Researcher: How does a nanobody hold a surface of strands where small hydrophobic side chains lie among charged and polar ones? The target is a two-component sensor histidine kinase from Pseudonocardiaceae, possibly just one domain of it.

Target sequence: MRRNKTVSAVTGDAGPDGARLLRELHDAIGPALTGMAFGLRAARNLVGRDAESAARLLAQLEDELHGAICDLRRLTDGGTPNVLDQVGLVEAIRRHALALSGHVSGSGTPLSIDVQARGNMTVLTLPVQVATYRVVCEALSNMARHSRARTCVVLIRTDDERDGELNVEVVDDGIGVPWRDADPWCGVGLRSMRTRVTELGGQWSIEPGVPVGTRVLATFPLGTG

Starting nanobody: EVQLVESGGGVVQPGGSLRLSCAASGFTVNDYPMYWYRQAAGIERELIASILTGGRTKYVDSVKGRFTISRDNSENTMYLQMNSLRAEDTGLYYCTAAVYGPDSSGKDRLTKYWGQGTLVTVSS

Structure prediction before any mutation:
């Protein structure tokens, strides 16, 4: 019963809220991953026999994967990401960007994501850091899924001037596909990012990139919570 | 203002080498990500090489191992060393940089700037 002992040890150490989160993650993600593994095996068996059916099954599995990703995001949305506590805001974003850099935008070209930080990051409150991290990660994920971008630049900048703002900019060179009000698979999207920014007194916008692509802008006042 | 000027293009035989230069003004080359694109006749521009803030480089598979992107702060110049050139490398080569500063409307923004391009012809 090593699986049960391992689960019990983790839940016992994490306390009641941590134990509930682990169960919810297991229940939401486990069956989906198992089903996807079975479906991938079935699609592999079809490739040489019926390519059209293999392609349809792969498309279905892609939709199921997006759904599982949305479920995972929903379950973890209310907490502070562990990576922020471990490495701080800028490095957490860089790690996420690196993980996405292998994503192919449909042309076979690797995705290049550059992350820049300017100014004093130690003045950021934890709520602002969490909001910034989640907004940037969502913008990068949307770009990777929808934009066919080859390059993306993330700029996180504070001014030590009179206003004390954090400015966040995510700019890609994709096809400029506008973000939808809600992700068709989960409902995490434009509305979620806007809410995260405005709840902290910030401003959020999405604009066309120049000459192409999409620009996501967020500002947060510093020193006010 | 931000300007990028490419040079070093020319005619070369297959298997030959060229070194392209992108002289930058208005910013320091190490402070921003910079890129090389190429455009063959009748085809959209293709990203072929990136050098990111901090020095990490990336290449498209078709040039990996043959091309090397680099920067020299003392010359404020980005380079593309192209070795083992092939006929399919023929095209107009552009350098670009994503630089923070005033855009055409005067707002401070990340803006992608382009050079005018330099022509590389690989032919026997």
């Amino acid at each position: 019963m090593r699986r049960n002992k391992t689960v019990s040890a983790v839940t016992g150490d994490a306390g009641p809220d941590g134990a509930r989160l682990l169960r919810e993650l297991h229940d939401a993600i486990g069956p989906a991953l198992t089903g996807m593994a079975f479906g991938l095996r079935a699609a592999r068996n079809l490739v040489g026999r019926d390519a059209e059916s293999a392609a349809r099954l792969l498309a279905q599995l892609e939709d199921e994967l997006h759904g599982a990703i949305c479920d995972l995001r929903r379950l973890t949305d209310g907490g502070t990401p562990n990576v922020l506590d471990q490495v701080g805001l800028v490095e957490a974003i860089r790690r996420h960007a690196l993980a996405l850099s292998g994503h192919v935008s449909g042309s076979g070209t690797p995705l290049s994501i550059d992350v820049q930080a300017r100014g004093n990051m130690t003045v950021l409150t934890l709520p602002v850091q969490v909001a910034t991290y989640r907004v940037v990660c969502e913008a990068l994920s949307n770009m990777a899924r929808h934009s066919r971008a080859r390059t993306c630049v993330v700029l996180i900048r504070t001014d030590d001037e009179r206003d004390g703002e954090l400015n966040v900019e995510v700019v890609d060179d994709g096809i400029g596909v506008p973000w939808r009000d809600a992700d068709p698979w989960c409902g995490v999207g434009l509305r979620s990012m806007r809410t995260r920014v405005t709840e902290l007194g910030g401003q959020w916008s999405i604009e066309p990139g120049v000459p192409v692509g999409t620009r996501v802008l967020a500002t947060f006042p510093l020193g006010t919570g | 203002e931000v300007q990028l000027v490419e040079s070093g293009g020319g005619v070369v035989q297959p298997g030959g080498s060229l070194r392209l230069s992108c002289a930058a003004s208005g910013f320091t080359v190490n402070d921003y990500p910079m890129y090389w694109y190429r455009q063959a006749a009748g085809i959209e521009r293709e990203l072929i090489a990136s050098i990111l803030t901090g020095g990490r480089t990336k290449y498209v598979d078709s040039v990996k191992g043959r091309f090397t992107i680099s920067r020299d702060n003392s010359e404020n110049t980005m380079y593309l060393q192209m070795n083992s050139l092939r006929a399919e490398d023929t095209g107009l080569y552009y350098c670009t940089a994503a630089v923070y500063g005033p855009d055409s409307s005067g707002k401070d923004r990340l803006t992608k700037y382009w050079g005018q391009g330099t022509l590389v012809t690989v032919s026997s």

Modeller: Every structure and effect on binding here is computed from a model's assessment of the interface, not measured. Numbering runs sequentially along each chain, without an antibody scheme. All three binding loops, CDR1 to CDR3, meet the target, as does part of the framework. Each variant is compared with the working design, the best so far.

Researcher: What does the binder replacement Y100->D do in CDR3?

Modeller: It is predicted to be very harmful. The tyrosine rests against target L155 and R157 and hydrogen-bonds to R157, whereas the aspartate variant has no reliable bound arrangement. An acid could pair with arginine, but it probably cannot replace the ring's reach and broad packing surface. Y100 stays.

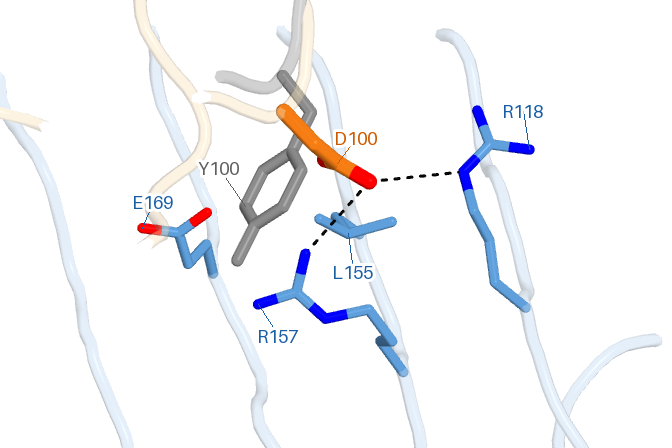
Y100->D near target R118, L155, R157 and E169, with the old side chain gray, the new one orange and target residues blue. The close-ups each come from a single predicted structure, whose polar contacts are dashed; the text follows the consensus of the predictions, so the two can differ.

Researcher: And S50->T in CDR2?

Modeller: Computed binding goes down. The serine hydrogen-bonds to target S112, and with threonine the binder's placement becomes uncertain. Threonine keeps the hydroxyl, so its extra methyl may crowd the site or turn that hydroxyl away. Serine is kept.

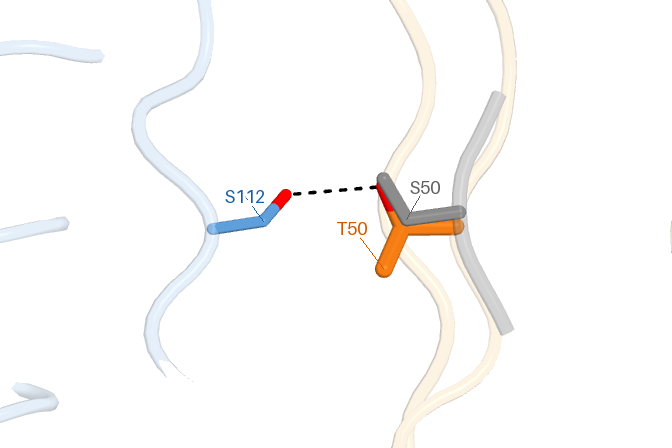
S50->T beside target S112.

Researcher: What about R109->F + K112->N in CDR3?

Modeller: The pair is computed to be strongly unfavorable and is dropped. Binder R109 forms a salt bridge with target E207 and lies against target L217 and R215, despite the latter's like charge. Binder K112 hydrogen-bonds to target T151 and pairs with target D173. The variant cannot be placed confidently. Losing two positive charges opposite acids is a plausible cause, though neither replacement is tested alone.

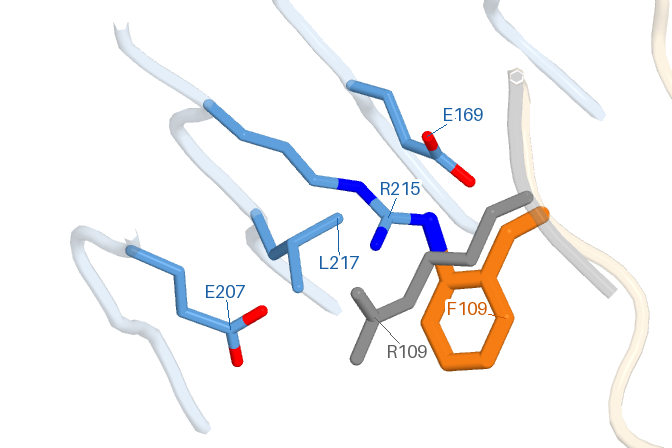
R109->F with target E169, E207, R215 and L217.

Researcher: How does R56->S + T111->N fare, in CDR2 and CDR3?

Modeller: It is predicted to be helpful, and both replacements enter the working design. Binder R56 only grazes target I113, and the serine has no lasting contact. Neither residue at binder position 111 engages the target steadily, and binder K112 loses its hydrogen bond to target T151. These contacts do not explain the gain.

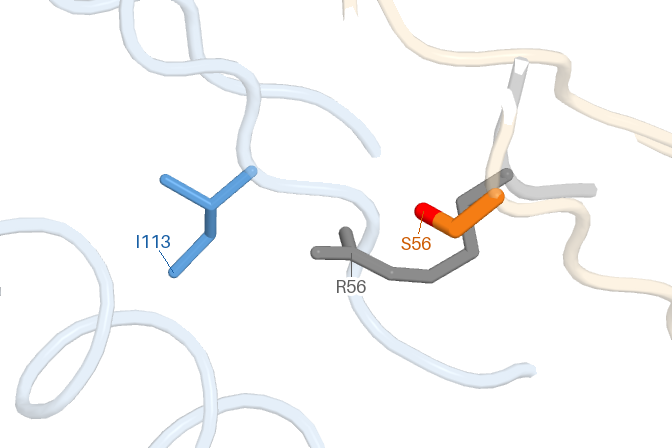
R56->S near target I113.

Researcher: Does D31->Q in CDR1 change anything?

Modeller: Computed binding stays about level. The aspartate brushes target Q116 and R118, while the glutamine variant makes a backbone hydrogen bond to R118. An added hydrogen bond need not bring a net gain, perhaps because both partners give up bonds to water. D31 remains.

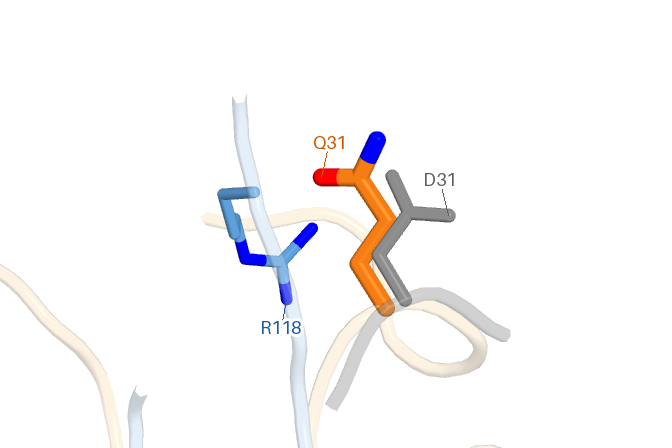
D31->Q beside target R118.

Researcher: What happens with L52->K + T53->H in CDR2?

Modeller: Computed binding goes down sharply. Both original residues meet target D114: the leucine packs against it, and the threonine makes two hydrogen bonds, one involving backbone. No dependable complex emerges for the variant. Lysine offers a complementary charge, but the two larger side chains may disrupt this close fit. Their effects cannot be separated, and neither is kept.

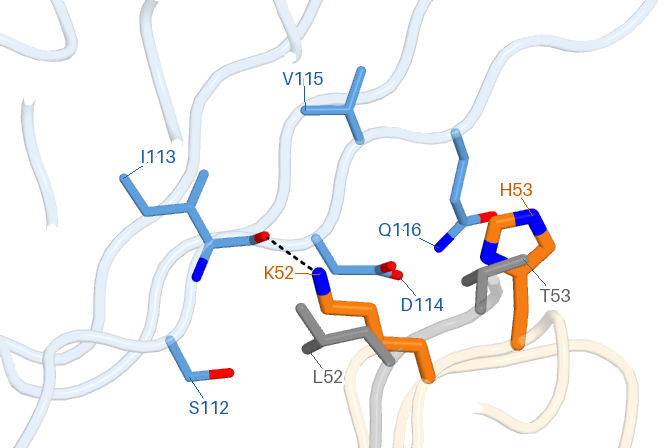
L52->K + T53->H along target S112 to Q116, including D114.

Researcher: And D31->G + Y35->R in CDR1?

Modeller: Together they are predicted to be very harmful, so both are discarded. Binder D31 has only glancing contacts, while binder Y35 rests on target T151. The variant's position on the target is unresolved. Trading a packed ring for a flexible cation may be costly, but glycine could also loosen the loop.

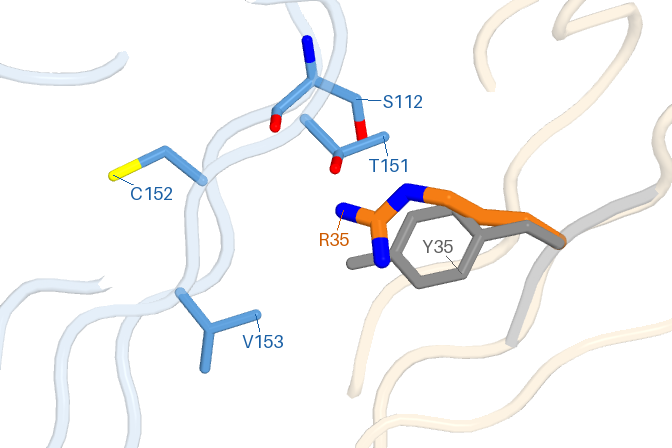
Y35->R, laid onto the earlier design's pose, with target S112, T151, C152 and V153.

Researcher: What of Y32->N + K58->N, in CDR1 and CDR2?

Modeller: This pair is computed to be favorable and joins the working design. Binder Y32 packs against and hydrogen-bonds to target R118, whereas N32 only skims target Q116 and R118. Binder K58 lies against target P110 and S112, and N58 instead hydrogen-bonds to S112. A short amide may suit that serine better than a long charged chain, although the gain belongs to the pair.

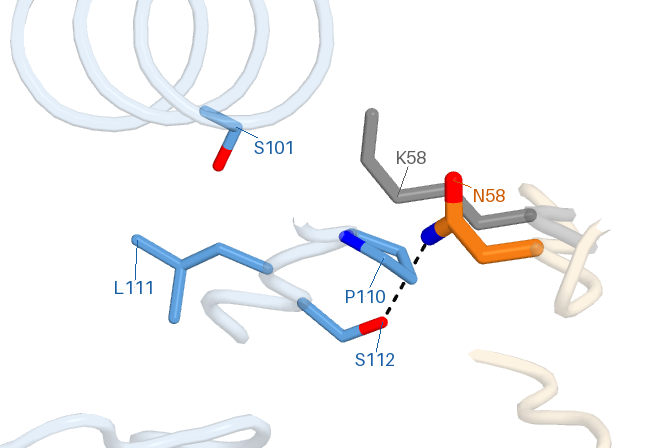
K58->N with target S101, P110, L111 and S112.

Researcher: How about L110->D in CDR3?

Modeller: That is computed to be highly unfavorable. The leucine nestles among target V153, L155, E169 and V171, with backbone hydrogen bonds to target E169 and R215. Aspartate leaves no trustworthy docking arrangement. Putting a charge on this largely hydrophobic patch, beside a glutamate, probably costs both packing and hydration. The leucine stays.

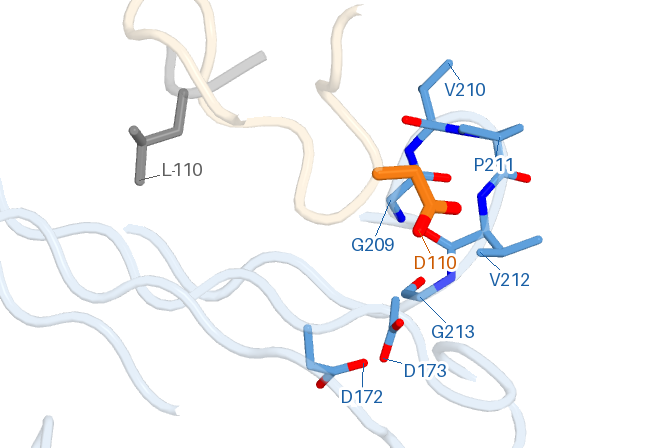
L110->D, laid onto the earlier design's pose, with target D172, D173 and G209 to G213.

Researcher: What does Y59->F do in CDR2?

Modeller: It is predicted to be harmless, with no clear gain. The tyrosine scarcely reaches target P110, and phenylalanine has no persistent contact, suggesting that the hydroxyl contributes little. The working design keeps Y59.

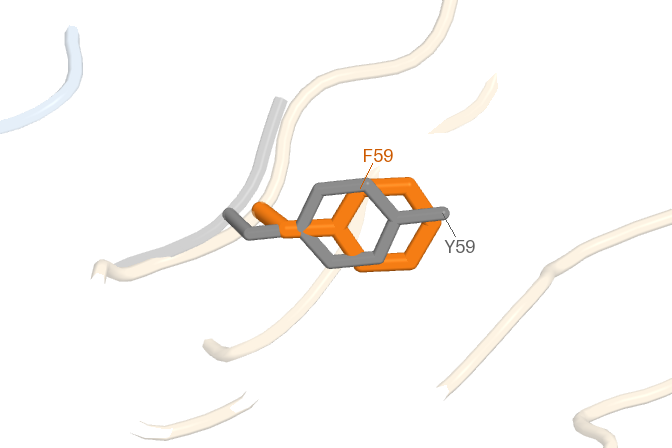
Y59->F, with no target residue close enough to be drawn.

Researcher: And N32->M + P33->R in CDR1?

Modeller: Computed binding goes down steeply, and neither is carried forward. Binder N32 lightly touches target Q116 and R118, and binder P33 sits against target D114. The variant lacks a convincing bound position. Arginine might pair with that aspartate, but it removes proline's backbone constraint and adds bulk. The methionine could contribute too.

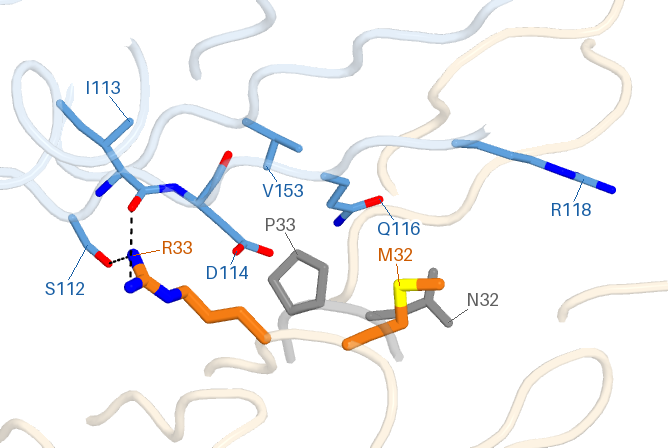
N32->M + P33->R near target D114, Q116, R118 and V153.

Researcher: What comes of A98->V in CDR3?

Modeller: Computed binding goes up. Alanine hardly reaches target Q116 and V153, whereas valine packs against V153. Its two extra methyl groups plausibly fill space beside that hydrophobic side chain. V98 becomes part of the working design.

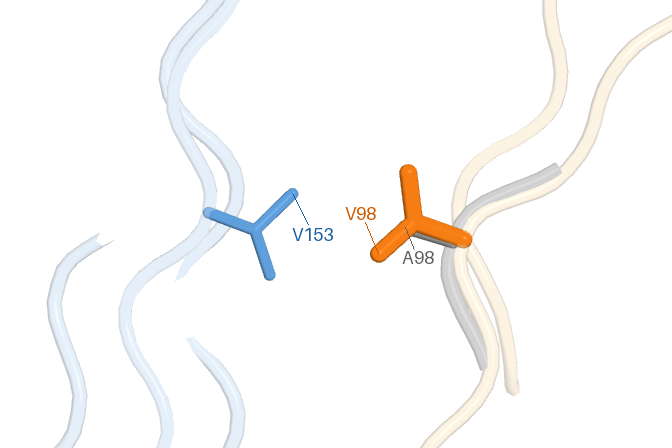
A98->V beside target V153.

Researcher: What about P33->D + Y59->L, in CDR1 and CDR2?

Modeller: The combination is predicted to be severely harmful and is left out. Binder P33 leans on target D114, and binder Y59 grazes target P110. The variant's contacts are too uncertain to describe. Aspartate may repel target D114, but variants with either charge at binder position 33 fare badly, so losing proline may be the shared cause. Neither variant isolates that change.

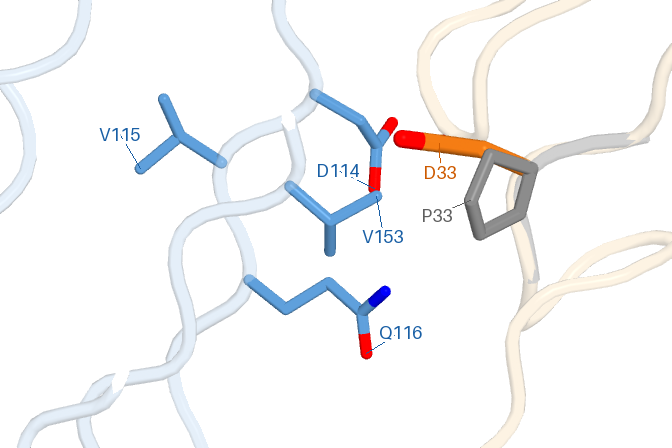
P33->D, laid onto the earlier design's pose, with target D114, V115, Q116 and V153.

Researcher: How does V98->W in CDR3 compare?

Modeller: It is computed to be roughly neutral. Tryptophan keeps valine's contact with target V153, extends to target V171, D172 and D173, and hydrogen-bonds to target T151. Binder K112 regains its hydrogen bond to target T151 and salt bridge with target D173, while binder N58 loses its bond to target S112. The gains may be offset by that loss or by accommodating the large ring. Valine stays.

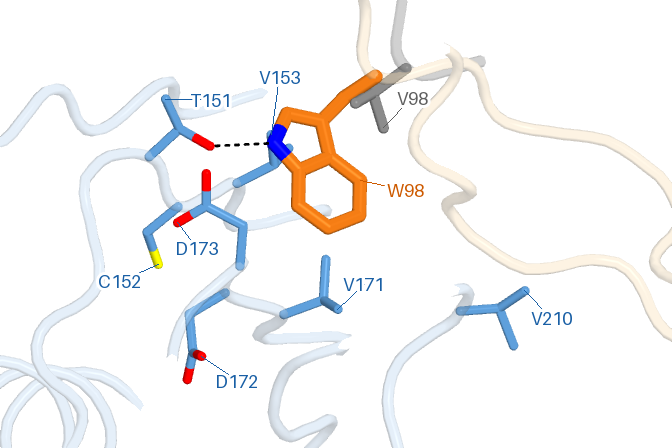
V98->W among target T151, V153, V171, D172 and D173.

Researcher: And L52->V in CDR2?

Modeller: Computed binding is essentially unchanged. Valine packs against target D114 as leucine does, though binder N58 loses its hydrogen bond to target S112. A smaller aliphatic side chain seems sufficient here, but L52 is retained.

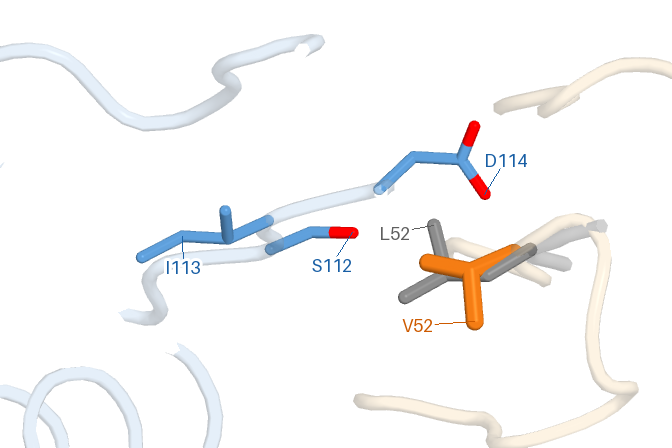
L52->V with target S112, I113 and D114.

Researcher: Which design is best overall?

Modeller: The one carrying Y32->N + R56->S + K58->N + A98->V + T111->N. Its computed binding is far better than the starting nanobody's, and its interface is predicted with confidence.

Final sequence: EVQLVESGGGVVQPGGSLRLSCAASGFTVNDNPMYWYRQAAGIERELIASILTGGSTNYVDSVKGRFTISRDNSENTMYLQMNSLRAEDTGLYYCTAVVYGPDSSGKDRLNKYWGQGTLVTVSS

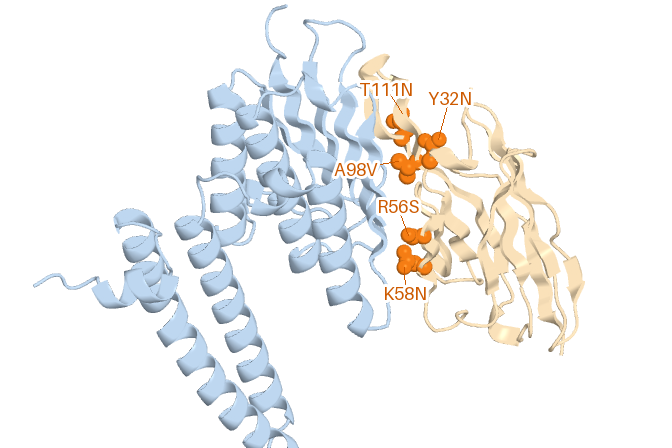
The whole final complex, with the target pale blue, the binder pale orange and side chains that differ from the start as orange spheres.

Researcher: So what does this target want from a binder?

Modeller: The predictions favor hydrophobic CDR3 side chains over target V153, L155 and V171: leucine at binder position 110, tyrosine at 100 that also bonds to target R157, and valine at 98, where tryptophan does about as well. Nearby, binder R109 pairs with target E207.

On the polar side, they favor short hydrogen-bonding residues, with binder S50 and N58 meeting target S112 and binder T53 meeting target D114. Binder P33 and leucine or valine at 52 pack against that aspartate, while binder Y35 and framework L47 cover target T151.

They argue against aspartate at binder positions 100 and 110 and threonine at 50. On evidence from pairs only, they also discourage adding charges at binder positions 33, 35 and 52, or removing the positive charges at 109 and 112 together.